# Fitting a minibinder to an adenosylcobalamin biosynthesis protein

The starting design is an 81-residue minibinder that lays four strands, with nearby loops and part of a helix, against a bifunctional adenosylcobalamin biosynthesis protein from Paracoccaceae.

Target sequence, possibly one domain of the protein: MTKSILITGGARSGKSTLAERLALSLGPTAIYIATAEPRDAEMADRIARHQARRGGEWTTLAEPLALAQALRDSDGQAPRLVDCLTLWLSNLMLAGQDWEAAVQELADLLPRLASPVVLVTNEVGSGIVPDNALARAFRDAAGLTNQRIATACDELWLCVAGHPLKVKPQ

Starting binder: SEKEEALQVLIDSLADDEGVEVDEDDEDNDWHAEVEEGLSTEDEKLFQVTLYVGKDDAFYAGIVNPADGKFVIVTAFEFSV

In silico complex, binder last:
């Protein structure tokens, strides 16, 4: 039985520290799957320099779109840390892809993987409600994504002000 | 511009809600912003804003509607070493 873990919280909630700790508790090395897609050269350079400073227990894979395939290709090697579902969803929608199908594919895949997966996402239901239809549509898509992935995962964690709370299982 | 407004929305949200400070007057503050047009309709446009803050050695991203000074989601990525 592989362990799948979804972690959510605010930007400085401690969710990244928990995610790294959990991934390395599940194996001596881990694979960091980064979904960020820099557009200008200076941002790309800063991201690359940051990645190079990551410790030797980490291997980085950049995959802004084909997340399920990245998980299949890395399966059996090490625990994976996916950072993050929110940017992944944004990338899919900007690329004009069927994001709902991609989310369902990931949800269906997670229970079948041989190596652990830790996925990071963001809270969307407790924030400021946008005043326009497009912003609400993105918020709703992000919320649906979180719900479907949380349902597929074995564990769900919420980080609040540096304090992790296990929401699932209780 | 809309891009400048979108960036300011993210900066303000990070300062107000997360305690992240971008001191634009500090010449030693190493920061960089990337602002791209995102999802749009005839009437509305979202922006994807990415911000590096050197004193945090951290990256933040937001999906922002500048028209009403509100943001949709703020996240951090490429976390600490």

The binder's first three strands meet the target between Arg39 and Arg53, where several arginines flank the nonpolar Met43 and Ile47. Its fourth strand reaches target Leu87 and Phe138, and a cluster of its side chains surrounds target Arg12.

All structures here are computed, so every effect on binding is a prediction, not a measurement. Each round edits the current lead, initially the starting design, and is compared with it. Edits carry forward only when they produce a new lead.

## The first two strands and their neighbors

What follows from E18Q/E34Y/Y52R/E78M? Binder Glu18 hydrogen-bonds to target Arg12, Glu34 to the target backbone at Arg39 and Asp40, Tyr52 rests on target Arg46, and Glu78 forms a salt bridge with target Arg54. Predicted binding is greatly reduced, and no reliable pose emerges. Removing three acids while adding an arginine may suit this arginine-rich surface poorly, though no single edit can be blamed.

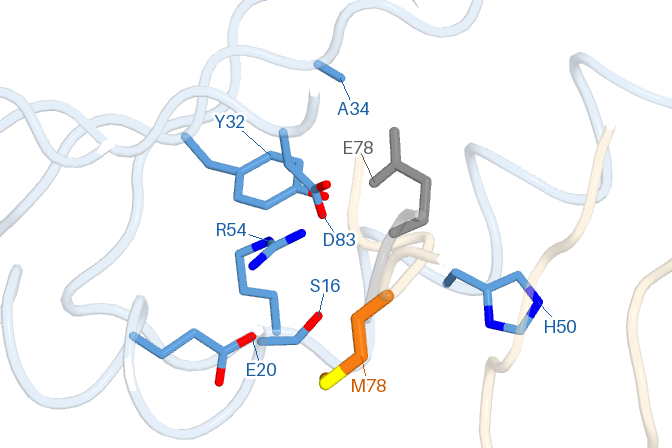
E78M near target Tyr32, His50 and Arg54, with the old side chain gray, the new one orange and target residues blue. Throughout, dashed lines are the polar contacts of just the one model drawn; only those that persist from model to model count as bonds in the text.

Does E36Q matter, given that binder Glu36 lies against target Arg39? It leaves predicted binding essentially unchanged. Glutamine keeps the contact and adds a hydrogen bond to that arginine, so a neutral group of similar size seems adequate.

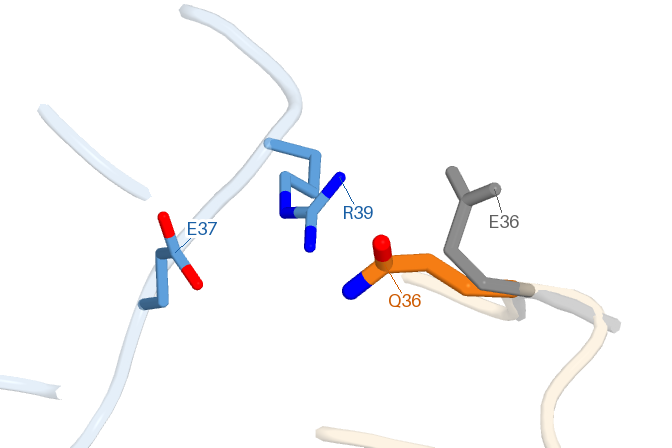
E36Q beside target Glu37 and Arg39.

What about Y52K, which replaces the binder ring resting on target Arg46? Predicted binding is sharply reduced, with no dependable placement of the binder. An aromatic ring offers arginine a flat surface, whereas lysine brings a flexible chain and a like charge. The same mismatch could apply to the earlier Y52R.

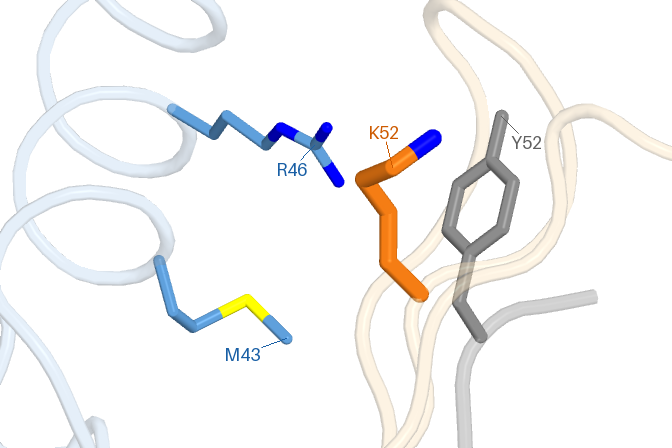
Y52K with target Met43 and Arg46.

How does E18R/H32Q/E34K/D56K fare? Binder Glu18 and Asp56 engage target Arg12, His32 hydrogen-bonds to target Asp40 and Glu42, and Glu34 bonds to the nearby target backbone. Predicted binding is reduced. In a shifted pose, binder Arg18 and Lys34 only graze the target, Gln32 keeps just target Met43, and Lys56 puts a positive charge beside target Arg12. Lost hydrogen bonds and repulsion in place of a salt bridge probably share the cost.

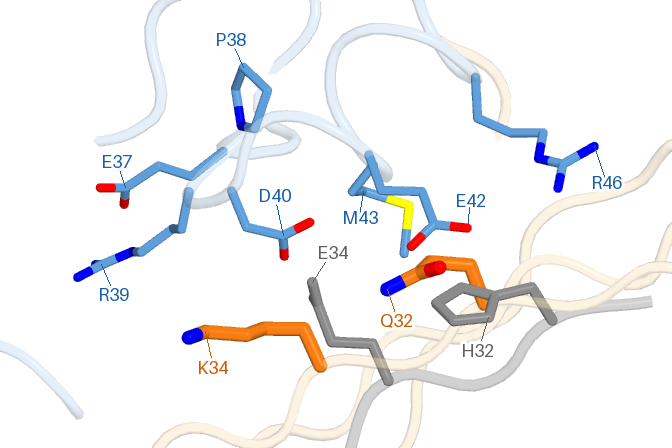
E34K and H32Q along the target stretch from Glu37 to Arg46.

What does E34D do, shortening the binder acid that reaches the backbone of target Arg39 and Asp40? Predicted binding holds about level. Aspartate keeps the hydrogen bond to target Arg39 but loses the one to Asp40, suggesting that a partial hold on this loop suffices.

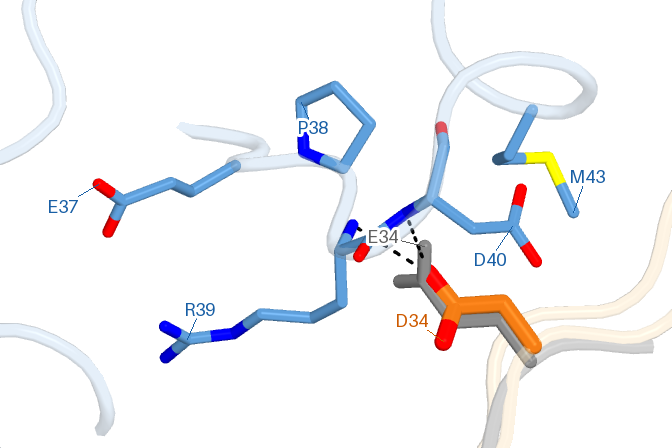
E34D next to target Pro38, Arg39, Asp40 and Met43.

## The fourth strand and outlying contacts

How does the design respond to F71L, where binder Phe71 just brushes target Ile128? Predicted binding is effectively unchanged. Leucine finds no lasting contact, and there was probably little to lose.

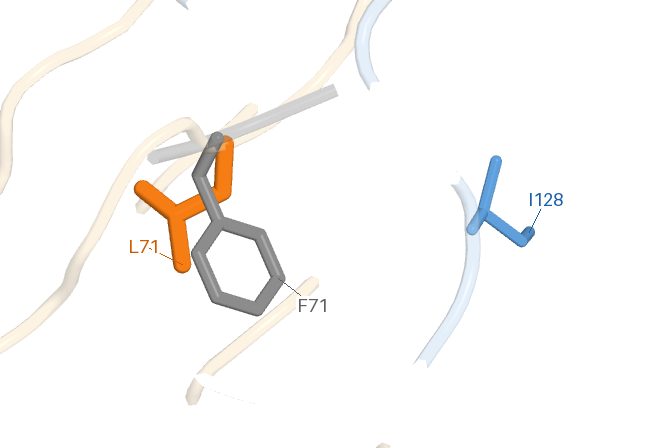
F71L near target Ile128.

What happens with T41M/Y60Q/K70F/F79R? Binder Thr41 skims target Leu134, Tyr60 lies on and hydrogen-bonds to target Arg12, Lys70 meets target Ile128, and Phe79 sits against target Ser16, Asp83 and Val120. The combination greatly reduces predicted binding and yields no trustworthy pose. Losing the ring beside target Arg12 or adding another arginine could contribute, but these effects cannot be separated.

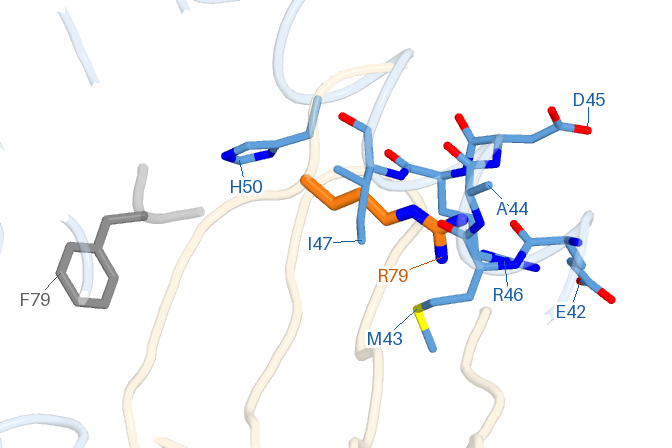
F79R, with the variant laid onto the earlier design's pose, shown with target Met43, Arg46, Ile47 and His50.

And F79D alone, which removes that same binder ring from target Ser16, Asp83 and Val120? Predicted binding stays about the same. Aspartate scarcely reaches target Asp83, and contacts elsewhere with target Arg12, Leu87 and Asn122 disappear. The contacts do not explain why these losses cost so little.

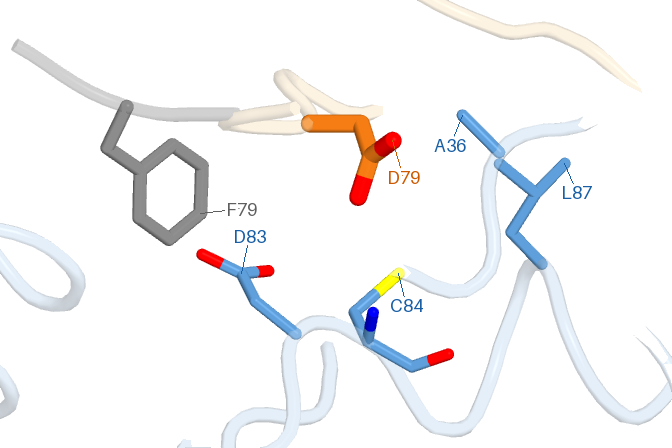
F79D, with the old binder laid onto the new pose, near target Ala36, Asp83, Cys84 and Leu87.

What if E36A trims away most of the binder glutamate lying against target Arg39? There is no appreciable change in predicted binding. Alanine still touches the arginine, and binder Ser80 gains a hydrogen bond to target Glu20. Together with E36Q, this suggests that neither length nor charge is essential here in this pose.

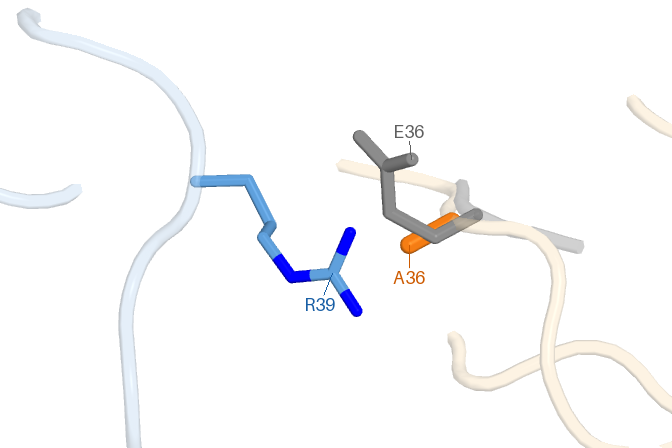
E36A beside target Arg39.

What comes of I73T, when binder Ile73 nestles among target Thr86, Asn122, Val124 and Phe138? Predicted binding is roughly unchanged. The smaller, polar threonine gives up that packing but hydrogen-bonds to target Asn122, while binder Thr41 settles onto target Leu134. The gains may offset the losses.

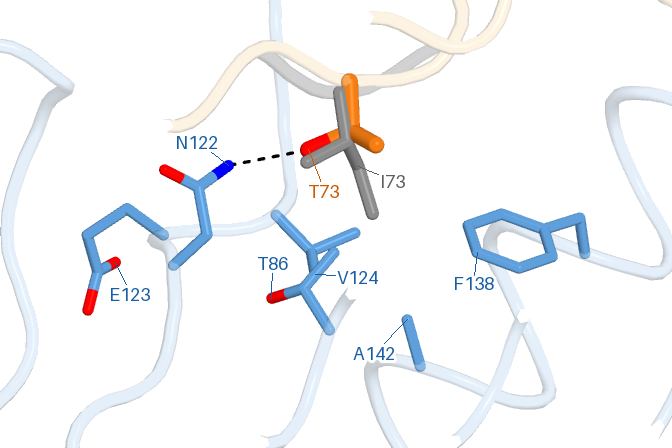
I73T among target Thr86, Asn122, Val124 and Phe138.

## Around target Arg12

Where does E18D/A76D/F79M/V81L leave the design? Binder Glu18 contacts target Ala11 and Arg12, Ala76 meets target Ala11, Phe79 lies by target Ser16 and Asp83, and Val81 touches target Arg53. Predicted binding remains close to that of the current lead. Binder Asp76 makes a salt bridge with target Lys15, Met79 reaches target Tyr32 and Trp58, and Leu81 adds target His50. Against that, binder Asp18 retains less hydrogen bonding and Thr75 leaves target Leu87, so the effects may cancel.

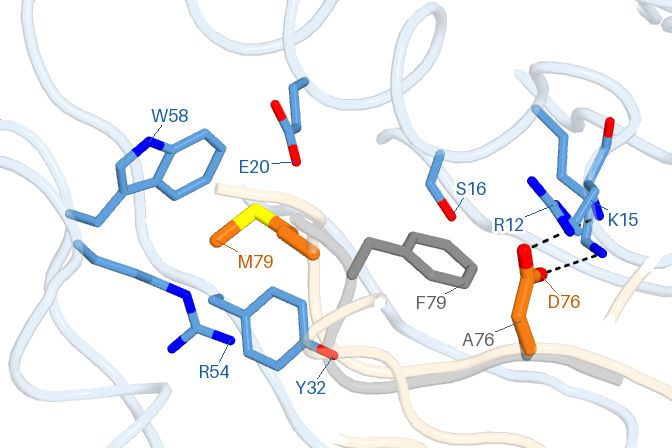
F79M and A76D with target Arg12, Lys15, Tyr32 and Trp58.

Does V20I make a difference where binder Val20 leans on target Arg12? Predicted binding is much the same. Isoleucine makes the same contact, so its extra carbon appears to add little, and some packing elsewhere slips away.

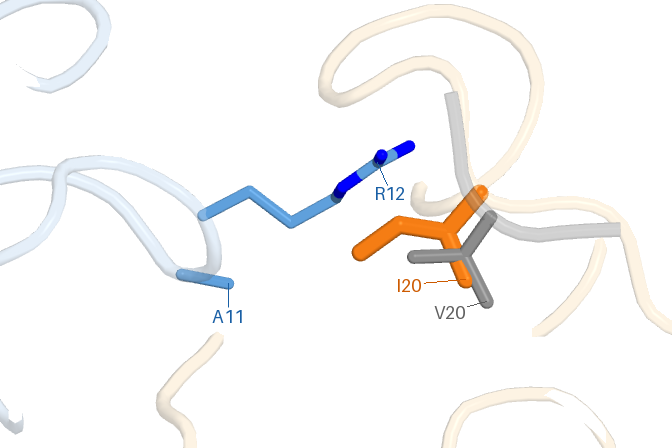
V20I next to target Ala11 and Arg12.

What is the effect of Y60F, which takes the hydroxyl off a binder tyrosine that both touches and hydrogen-bonds to target Arg12? Predicted binding is greatly improved, and this design becomes the current lead. Phenylalanine stays against the arginine without the hydrogen bond, and the pose shifts. Binder Asp30 and Glu36 gain salt bridges to target Arg49 and Arg39, respectively, and binder Gln48 reaches target Leu94, although some packing on target Met43, Arg46 and Ala135 is lost.

The hydroxyl may have held the binder in a less favorable position. Its removal has distant effects, and the fourth strand now meets different target partners.

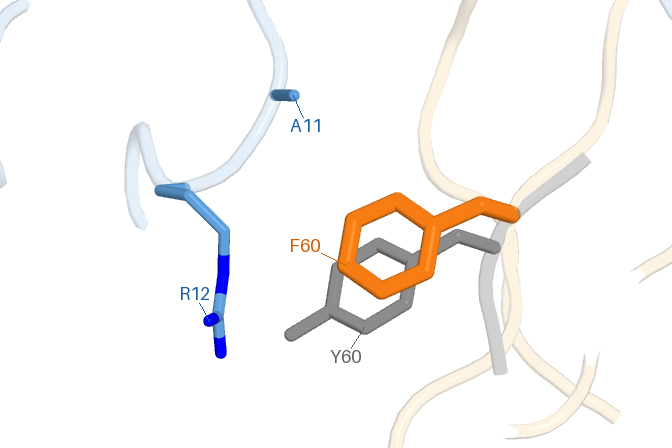
Y60F beside target Ala11 and Arg12.

## The strand faces and the helix

How does E44H/F59E/V74Q/T75W play out? In the current lead, binder Glu44 touches target Asn132 and Leu134, Phe59 covers target Met43, Ile47 and His50, and Val74 and Thr75 both meet target Phe138. Predicted binding is strongly reduced, and the binder's position becomes uncertain. A charge on the largely nonpolar patch around target Met43, or a bulky tryptophan near target Phe138, could be responsible, but neither is tested alone.

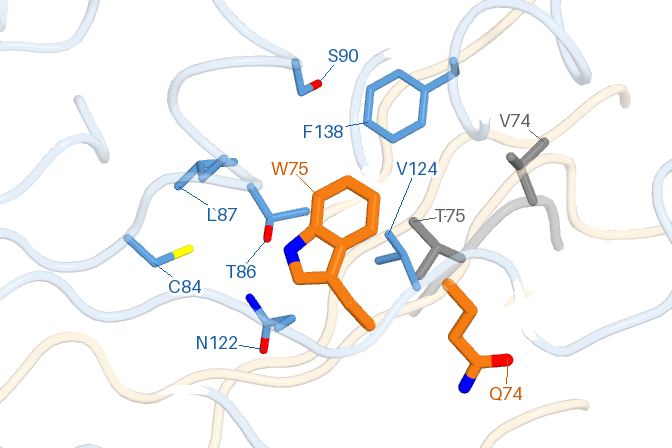
T75W and V74Q, with the variant laid onto the earlier design's pose, near target Leu87, Asn122, Val124 and Phe138.

What if E18G removes the binder side chain lying against target Ala11 and Arg12? This leaves predicted binding about unchanged. Glycine makes only glancing contact with target Arg12, and binder Ser40 replaces Leu39 against target Leu134. The glutamate apparently contributes little in this pose.

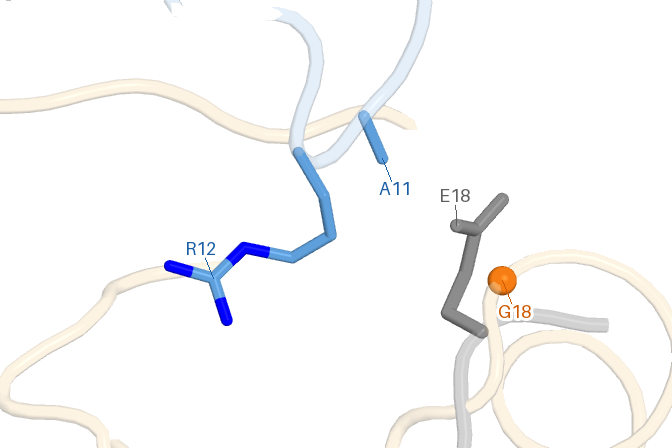
E18G near target Ala11 and Arg12.

What does L51R/A67K/E78Q/F79L bring? Binder Leu51 and Ala67 lightly touch target Met43 and Asn132, Glu78 now forms a salt bridge with target Arg12, and Phe79 rests on target Ala36, Cys84 and Leu87. A large reduction in predicted binding follows, with no convincing pose. Neutralizing the acid while adding two positive charges is a plausible cause, although the individual effects are unresolved.

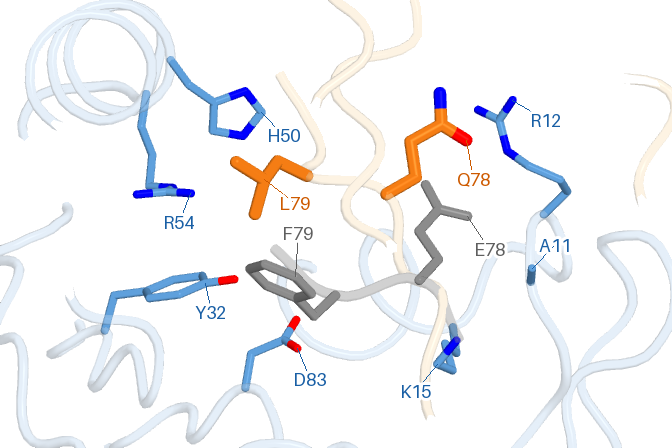
F79L and E78Q, with the variant laid onto the earlier design's pose, near target Arg12, Lys15, Tyr32 and His50.

How does D16E/Q48R/N65V/V72N compare? Binder Asp16 has no persistent target contact, while Gln48 lies on target Leu87 and Leu94 and hydrogen-bonds to target Ser90 and Asn91. Binder Asn65 hydrogen-bonds to target Asn132 and touches target Ala135, and Val72 meets target Pro130. Predicted binding is improved, so all four edits join Y60F in the current lead.

Binder Arg48 keeps glutamine's contacts despite the like charge of nearby target Arg39, and Val65 trades a hydrogen bond for broader packing on target Pro130, Asn132 and Ala135. Binder Asn72 still touches target Pro130, and Glu16 remains unengaged. Elsewhere, binder Leu39 and Thr50 gain packing on target Leu94 and Met43, and the backbone of binder Pro66 hydrogen-bonds to target Asn132. A closer overall fit may explain the gain, which cannot be assigned to one edit.

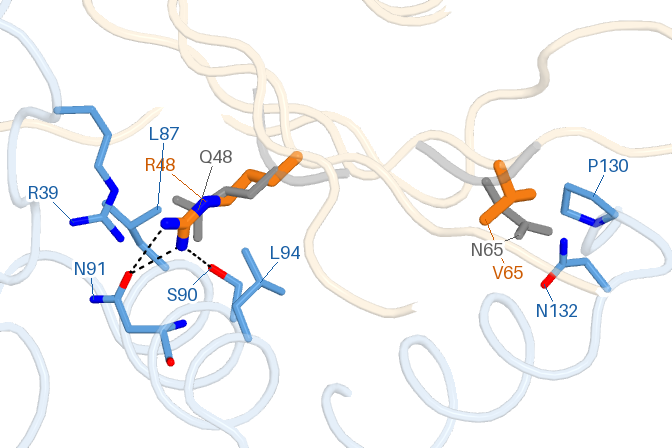
Q48R and N65V with target Arg39, Ser90, Asn91, Leu94, Pro130 and Asn132.

## The whole interface

The best design overall carries D16E/Q48R/Y60F/N65V/V72N. Its predicted binding is greatly improved over the start, and its interface is modeled with confidence.

Final binder: SEKEEALQVLIDSLAEDEGVEVDEDDEDNDWHAEVEEGLSTEDEKLFRVTLYVGKDDAFFAGIVVPADGKFNIVTAFEFSV

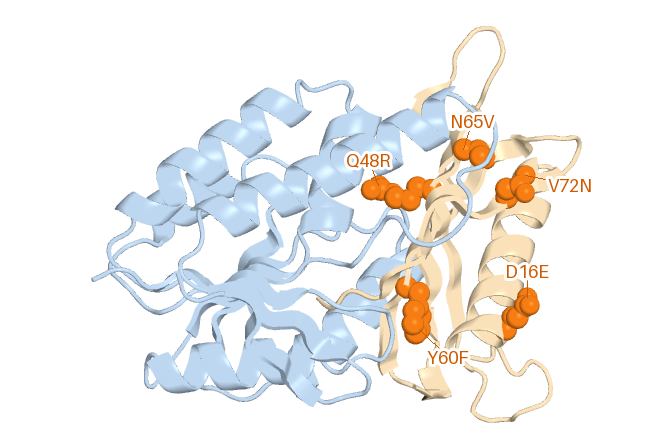
The final complex, with the target pale blue, the binder pale orange and side chains that differ from the start as orange spheres.

The predictions favor aromatic rings against two target arginines: binder Phe60, without a hydroxyl, on target Arg12, and binder Tyr52 on target Arg46. Single edits support both choices. The favored pose also pairs acids with arginines: binder Asp56 and Glu78 with target Arg12, binder Asp30 with target Arg46 and Arg49, and binder Asp57 with target Arg53.

On the less direct evidence of contacts and combined edits, nonpolar side chains suit binder position 59 over target Met43 and Ile47, position 77 by target Leu87, and positions 65 and 74 around target Ala135. Binder position 48 suits a long polar side chain that can lie on target Leu94 while hydrogen-bonding to target Ser90 and Asn91. Binder positions 18, 20, 34, 36, 71, 73 and 79 tolerate the single edits tried, at least in the poses where they are tested.

The predictions disfavor replacing the ring at binder position 52 with a positive side chain, and combinations that strip acids while adding lysine or arginine. Binder Arg48 shows that a positive charge can be accommodated where packing and hydrogen bonds are kept, but the favored binder meets this target's arginines mainly with acids and aromatic rings.